# A minibinder against ribosome-recycling factor

The target was ribosome-recycling factor: MINQEIKNTNIKMKQSFKSFKKSFMKLQTGRASVNILDNIMVIYYDKLVPLKKISHITVENYYTLKISVFDQSSKNNIKKAIVQSNLGLNPIDDKNNILINIPQLTEERRKKFIKIAKLNAENSRISVRNQRKDKKIFIKKLIKNNKINKDEEHFLLKEIQNITNKYIKKIDNFLKKKEKELMKF

The starting minibinder was: MTLKEIAEEIIARYGGEPYNVLYAKAAQGALEYLRKELGLKPGTKEEQREAMKALDEIWKHVKKLLRELAQ

Computed backbone of the complex, before any changes:
Amino acid sequence: MINQEIKNTNIKMKQSFKSFKKSFMKLQTGRASVNILDNIMVIYYDKLVPLKKISHITVENYYTLKISVFDQSSKNNIKKAIVQSNLGLNPIDDKNNILINIPQLTEERRKKFIKIAKLNAENSRISVRNQRKDKKIFIKKLIKNNKINKDEEHFLLKEIQNITNKYIKKIDNFLKKKEKELMKF
Amino acid sequence: MTLKEIAEEIIARYGGEPYNVLYAKAAQGALEYLRKELGLKPGTKEEQREAMKALDEIWKHVKKLLRELAQ
């Protein structure tokens, strides 16, 4: 029971950290790549579907992605999903298509990416702290229901704090690394 | 369950995930709200329009809560 709860906590916090890291894979470049939009989800009728299932995404030129929308009624929903994903992208209508100009890495753009990176890092830290809070509540229920003793509770709380500290440090270190990479030029 | 309460649950469970993940969760909540609270039929243009209204409201509350947590 105790080892399984420690393992589960590490898995959940690792997932939060992995999600944070993935947010940077799409912000690195001034070059258009279809992968930038891989994680965009859109409401289509009664379902939440990946953007790539309701559109065809191509590279129009070095700095421009083109989204050919299969069902024109979903065009506005697609644009909203792209804007609200906080990737710094500005979708523009082009008749039956959506064009996305990939911003080049200027000093102004670099500062904007750093602001987005800091926000994503804070959101990831909040997720890790919320998971710690939820685990503490769960552990208090276990002791009240006599599923664990006081020594087991103390050990489990200590290990959850250690895992929390590990992932907060991982988030902080990764953010610092990416800030340095963006500042090189 | 109100749209504000859905936003609060999203933050409680997923607060700290990237914005695209939070937006997907808000969209899922909007679809569930329509089915459970409004009884709208699946797969109509009316349902899609109403789902987008609900999503916009949930997302407004999510963003407000995120700003409060950052303070």

All structures and binding effects described here were computed, and none was measured.

## Around target Ile43 and Tyr45

The first variant combined I11V and Q48M, and its predicted binding was stronger. The starting design had no reliable placement on the target, but now binder Met48, in helix 3, lay against target Tyr44, Tyr45 and Ser73. A flexible, nonpolar side chain plausibly suited those aromatic rings. Val11, in helix 1, made no lasting target contact, though an indirect contribution could not be excluded. This variant became the incumbent, the design on which further replacements were made.

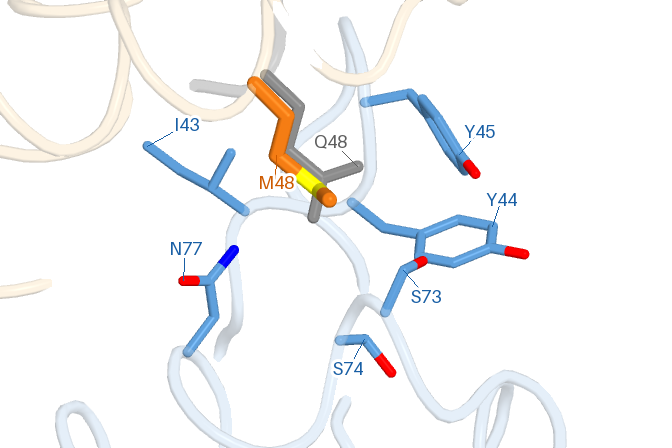
Q48M is shown near target Tyr44, Tyr45 and Ser73, with the old side chain gray, the new one orange and target residues blue. These views use one predicted model apiece and draw its polar contacts as dashes; the description keeps to bonds found in a majority of the models.

With A51M and D56S, predicted affinity was far lower. In the incumbent's helix 3, Ala51 touched target Ile43, and Asp56 formed a salt bridge with target Lys80. The variant could not be placed with confidence. Methionine may have crowded Ile43, and serine could not supply the negative charge, so either replacement might have been responsible. Both were dropped.

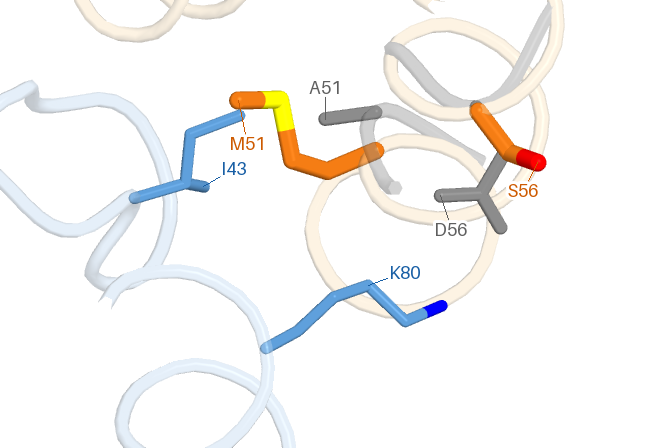
A51M and D56S are laid onto the earlier pose beside target Ile43 and Lys80.

A27M with A51L was also expected to hurt greatly. Binder Ala27, in helix 2, had rested on target Ile43 and Leu48, so both replacements added bulk near Ile43. The binder again lost its defined position, suggesting too little room for this pair, and the incumbent stayed.

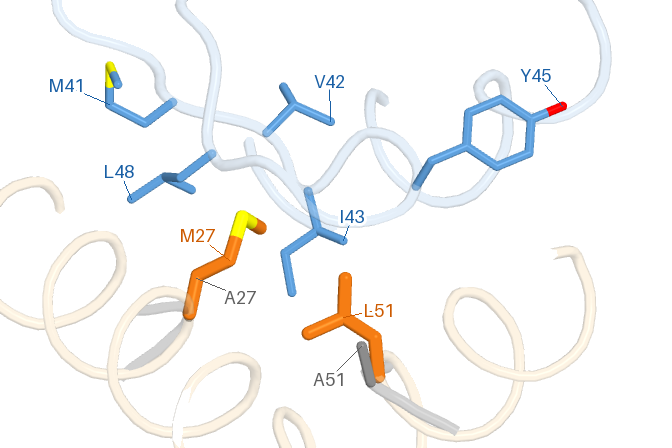
A27M and A51L are laid onto the earlier pose near target Ile43 and Leu48.

Next came A27L and A70G, for which predicted binding was much weaker. No reliable arrangement emerged. Leucine, like methionine, may have been too large at binder position 27. However, glycine could also have loosened the end of helix 3, where Ala70 had only grazed target Glu122. Neither was kept.

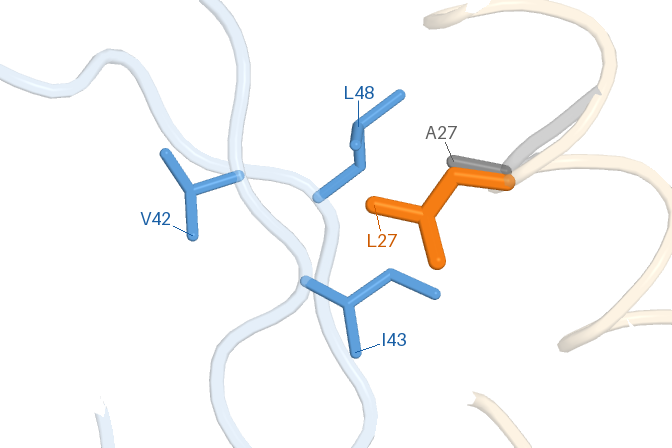
A27L is laid onto the earlier pose beside target Val42, Ile43 and Leu48.

G16Y and M48L gave far lower predicted affinity and were discarded. Binder Gly16, in a loop, had brushed target Asn123, Ser124 and Ser127, where a tyrosine ring might not fit. Branched leucine might also have failed to follow Met48's path along the target tyrosines. With no trustworthy model of the complex, these explanations could not be separated.

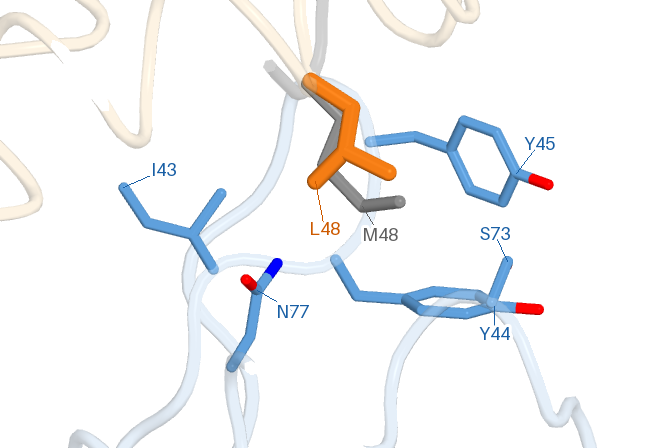
M48L is laid onto the earlier pose near target Tyr44, Tyr45 and Ser73.

## Around target Ser85 and Asn86

For Y19F with N20W, both in helix 2, predicted binding was much stronger. Binder Tyr19 had touched target Asn86, whereas Phe19 covered Ser85 as well. Binder Asn20 had touched Ser85 and hydrogen-bonded to the backbone of target Asn39. Trp20 gave up that bond but spread across Asn39, Ser85 and Leu87. Elsewhere, binder Pro42 gained contact with target Tyr45, and binder Arg35 lost a hydrogen bond to the backbone of target Asp46. Broader aromatic packing probably outweighed the lost bonds, though the credit belonged to the pair. This became the incumbent.

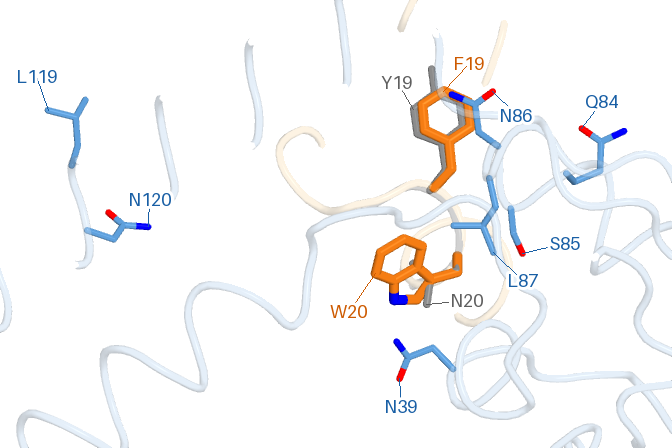
Y19F and N20W are shown with target Asn39, Ser85, Asn86 and Leu87.

F19Y together with M48F was expected to hurt severely. Binder Tyr19 kept the contacts with target Ser85 and Asn86 and added Leu119. Binder Phe48, however, met target Ile43 and Asn77 instead of Tyr44, Tyr45 and Ser73. Binder Pro18 gained target Ser23, but binder Leu31 lost target Leu48, and binder Pro42 lost both Tyr45 and its backbone hydrogen bond with Asp46. The rigid ring at position 48 may have disturbed this whole region, although the restored hydroxyl at 19 could have contributed. The incumbent remained.

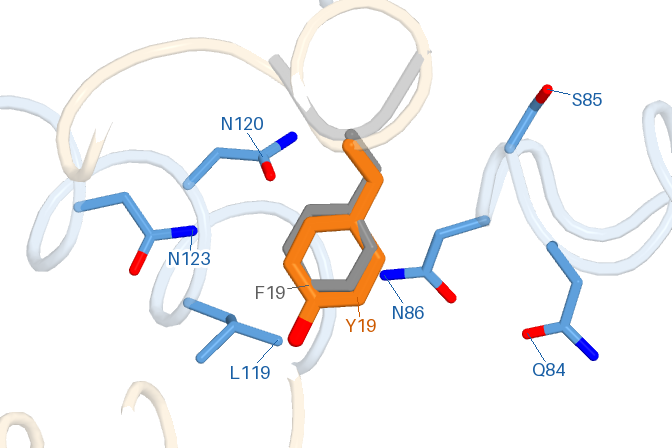
F19Y is shown near target Ser85, Asn86 and Leu119, with the old binder laid onto the new pose.

Predicted affinity was much lower with F19I and K63F, which were also set aside. Binder Ile19 touched target Ser85, Asn86 and Leu119. In helix 3, Lys63 had skimmed target Gln84, while Phe63 skimmed Leu119. These contacts did not explain so large a loss.

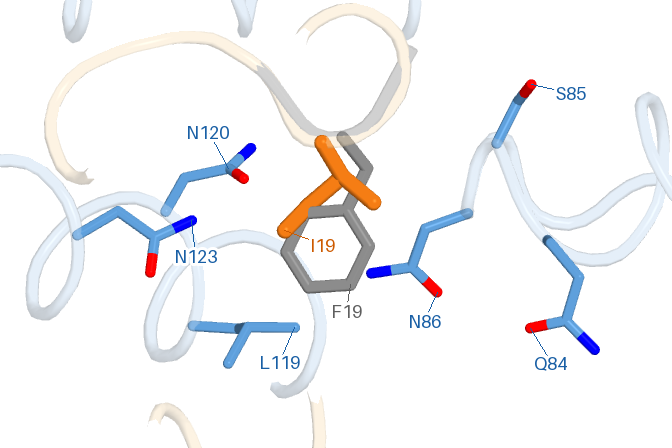
F19I is shown near target Ser85, Asn86 and Leu119, with the old binder laid onto the new pose.

## The target loop at Tyr45 and Asp46

P42N and W59N left predicted binding essentially unchanged. In the binder's loop, Asn42 lost Pro42's packing on target Tyr45 and Asp46 and its backbone hydrogen bond. In helix 3, Asn59 kept Trp59's hydrogen bond to target Gln84 without the packing. Meanwhile, binder Lys45 reached Tyr45 and binder Lys63 hydrogen-bonded to Gln84, perhaps compensating. The incumbent was retained.

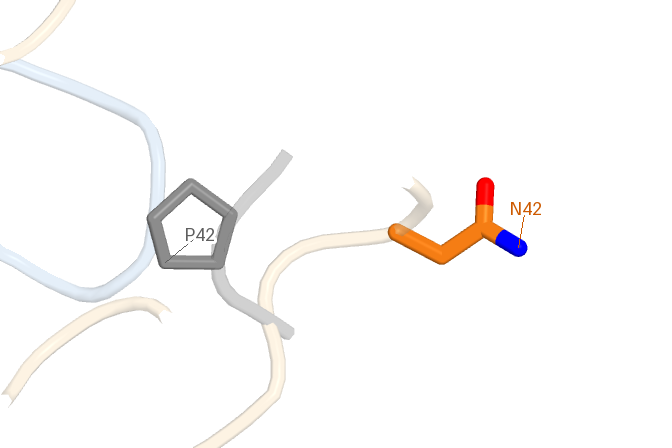
P42N is shown with the old binder laid onto the new pose and no target residue close enough to draw.

The pair L34M and E47R was expected to help. Binder position 34, in helix 2, made no persistent target contact before or after. In helix 3, Glu47 had made none either, but Arg47 formed a salt bridge with target Asp46. Binder Gly43 gained a backbone hydrogen bond to Asp46 and binder Lys45 settled against target Tyr45, while Pro42 lost its contacts with both. Turning a negative charge positive near an aspartate was the likeliest benefit, although it was not tested alone. Both replacements entered the new incumbent.

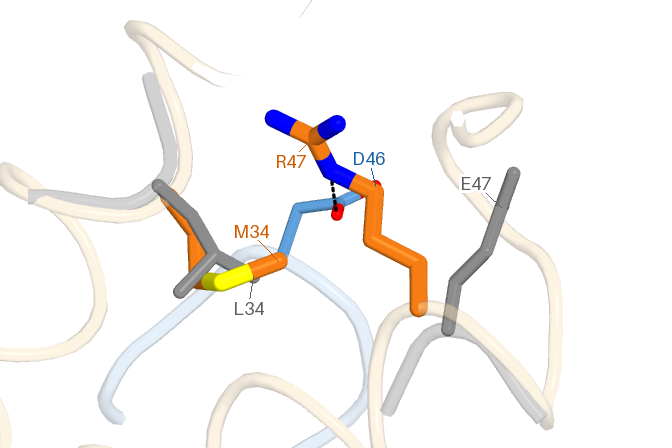
E47R and L34M are shown with target Asp46, the old binder being laid onto the new pose.

With M48Q and M52L, predicted binding was weaker. Binder Gln48 touched target Tyr45 and hydrogen-bonded to its backbone, but lacked methionine's contacts with Tyr44 and Ser73. Binder Lys45 also lost Ser73. Further along helix 3, Leu52 touched target Ile43 and Asn77 just as Met52 had. This pointed toward position 48, where a hydrogen bond apparently did not repay the lost packing. The incumbent kept both methionines.

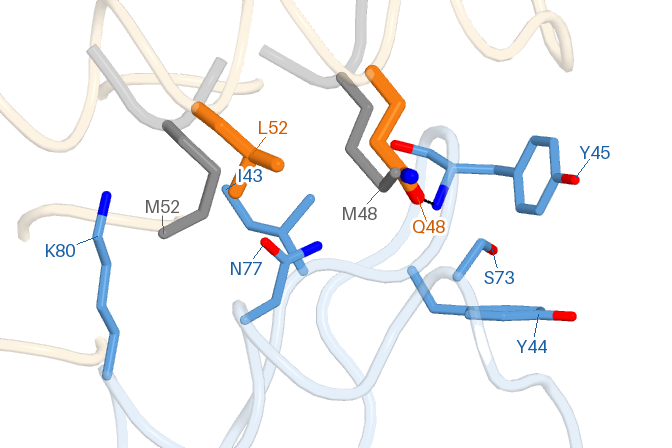
M48Q and M52L are shown with target Ile43, Tyr44, Tyr45, Ser73 and Asn77.

## Binder helix 2 and the interface margins

F19L and Q28R lowered predicted affinity. The incumbent's Phe19 by now spanned target Ser85, Asn86 and Leu119, whereas Leu19 reached only Asn86. Also in helix 2, Arg28 rested on target Leu48, which Gln28 had merely grazed. That gain seemingly did not offset losing the ring, and the variant was dropped.

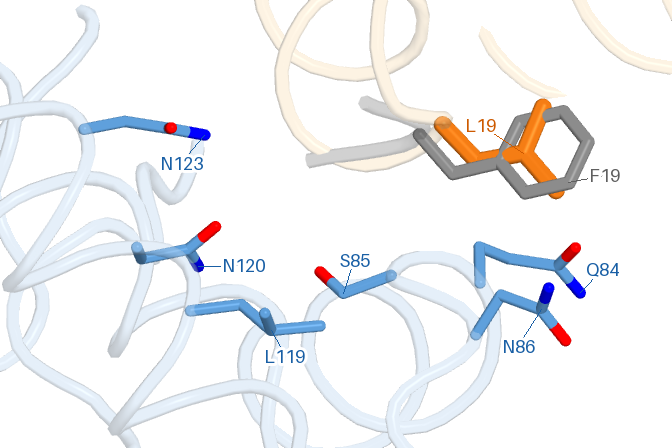
F19L is shown near target Ser85, Asn86 and Leu119.

R35K with L66V made no appreciable difference to predicted binding. Binder Lys35 lost Arg35's glancing contact with target Asp46, and Val66, in helix 3, brushed target Asn123 as Leu66 had. Such marginal contacts appeared to tolerate conservative replacements. The incumbent stood.

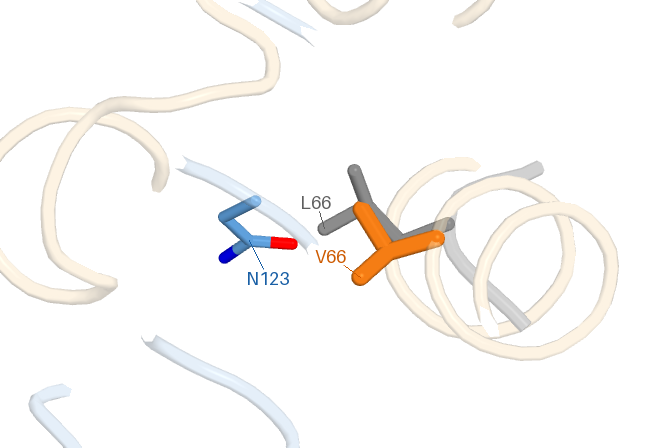
L66V is shown beside target Asn123.

For E17Y and F19L, predicted binding was weaker. In the binder's loop, Tyr17 traded Glu17's hydrogen bond to target Ser19 for simple packing. Leu19 again reached only target Asn86, and binder Trp20 lost target Leu87. Both the missing bond and the reduced coverage could have mattered. Neither replacement was carried forward.

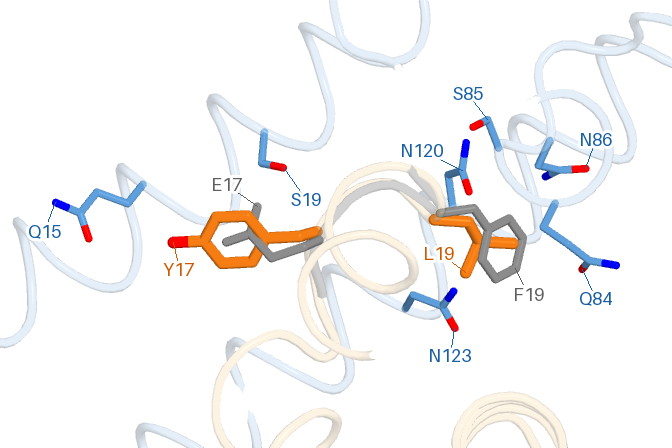
E17Y and F19L are shown with target Ser19, Ser85 and Asn86.

F19L combined with A51G was expected to hurt greatly, and the incumbent stayed. Binder Leu19 once more lost target Ser85 and Leu119, while Gly51 grazed target Ile43 much as Ala51 had. Contacts alone did not explain why this loss exceeded those of the other Leu19 variants. Glycine's tendency to destabilize a helix offered a possible reason.

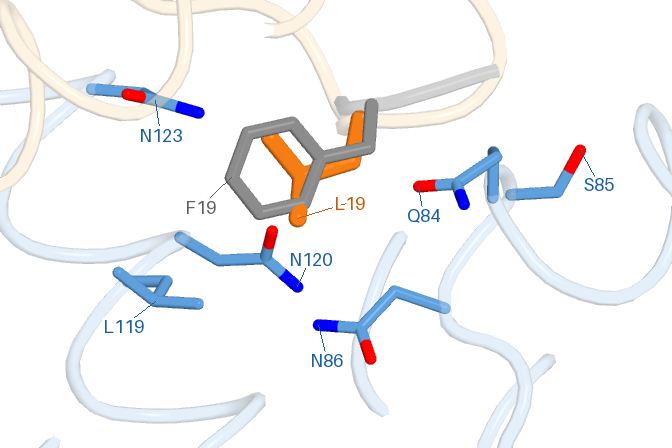
F19L is shown with target Gln84, Ser85, Asn86 and Leu119.

## The whole interface

The best design carried I11V, Y19F, N20W, L34M, E47R and Q48M. Its predicted binding was far stronger than that of the start, and its interface was modelled with confidence.

Its sequence was: MTLKEIAEEIVARYGGEPFWVLYAKAAQGALEYMRKELGLKPGTKERMREAMKALDEIWKHVKKLLRELAQ

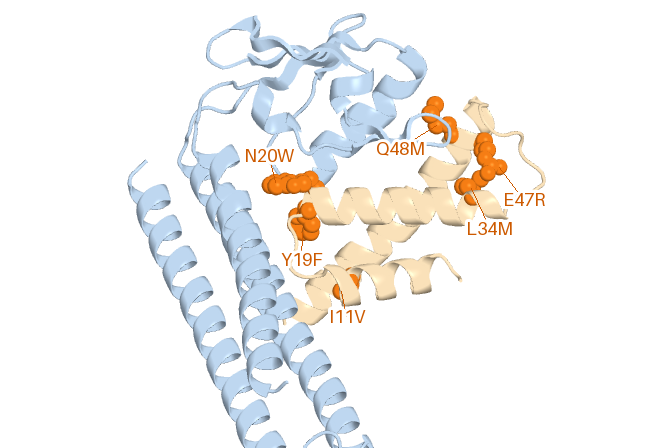
The final complex is shown with the target pale blue, the binder pale orange and the side chains that differ from the start as orange spheres.

The predictions favored aromatic coverage of target Ser85 and its neighbors, with binder Phe19 reaching Asn86 and Leu119, and Trp20 reaching Ser23, Asn39 and Leu87. They also favored flexible Met48 against target Tyr44, Tyr45 and Ser73, and positive Arg47 opposite target Asp46. Around target Ile43, small Ala27 and Ala51 accompanied the larger nonpolar Leu31, Met52 and Leu55. Polar support came from binder Asp56 with target Lys80, binder Glu17 with target Ser19, and binder Trp59 with target Gln84.

Because replacements always came in pairs, each individual preference remained an inference. With that caution, the predictions favored avoiding bulk at binder positions 16, 27 and 51, glycine within helix 3, aliphatic side chains at 19, and branched, aromatic or polar substitutes for Met48.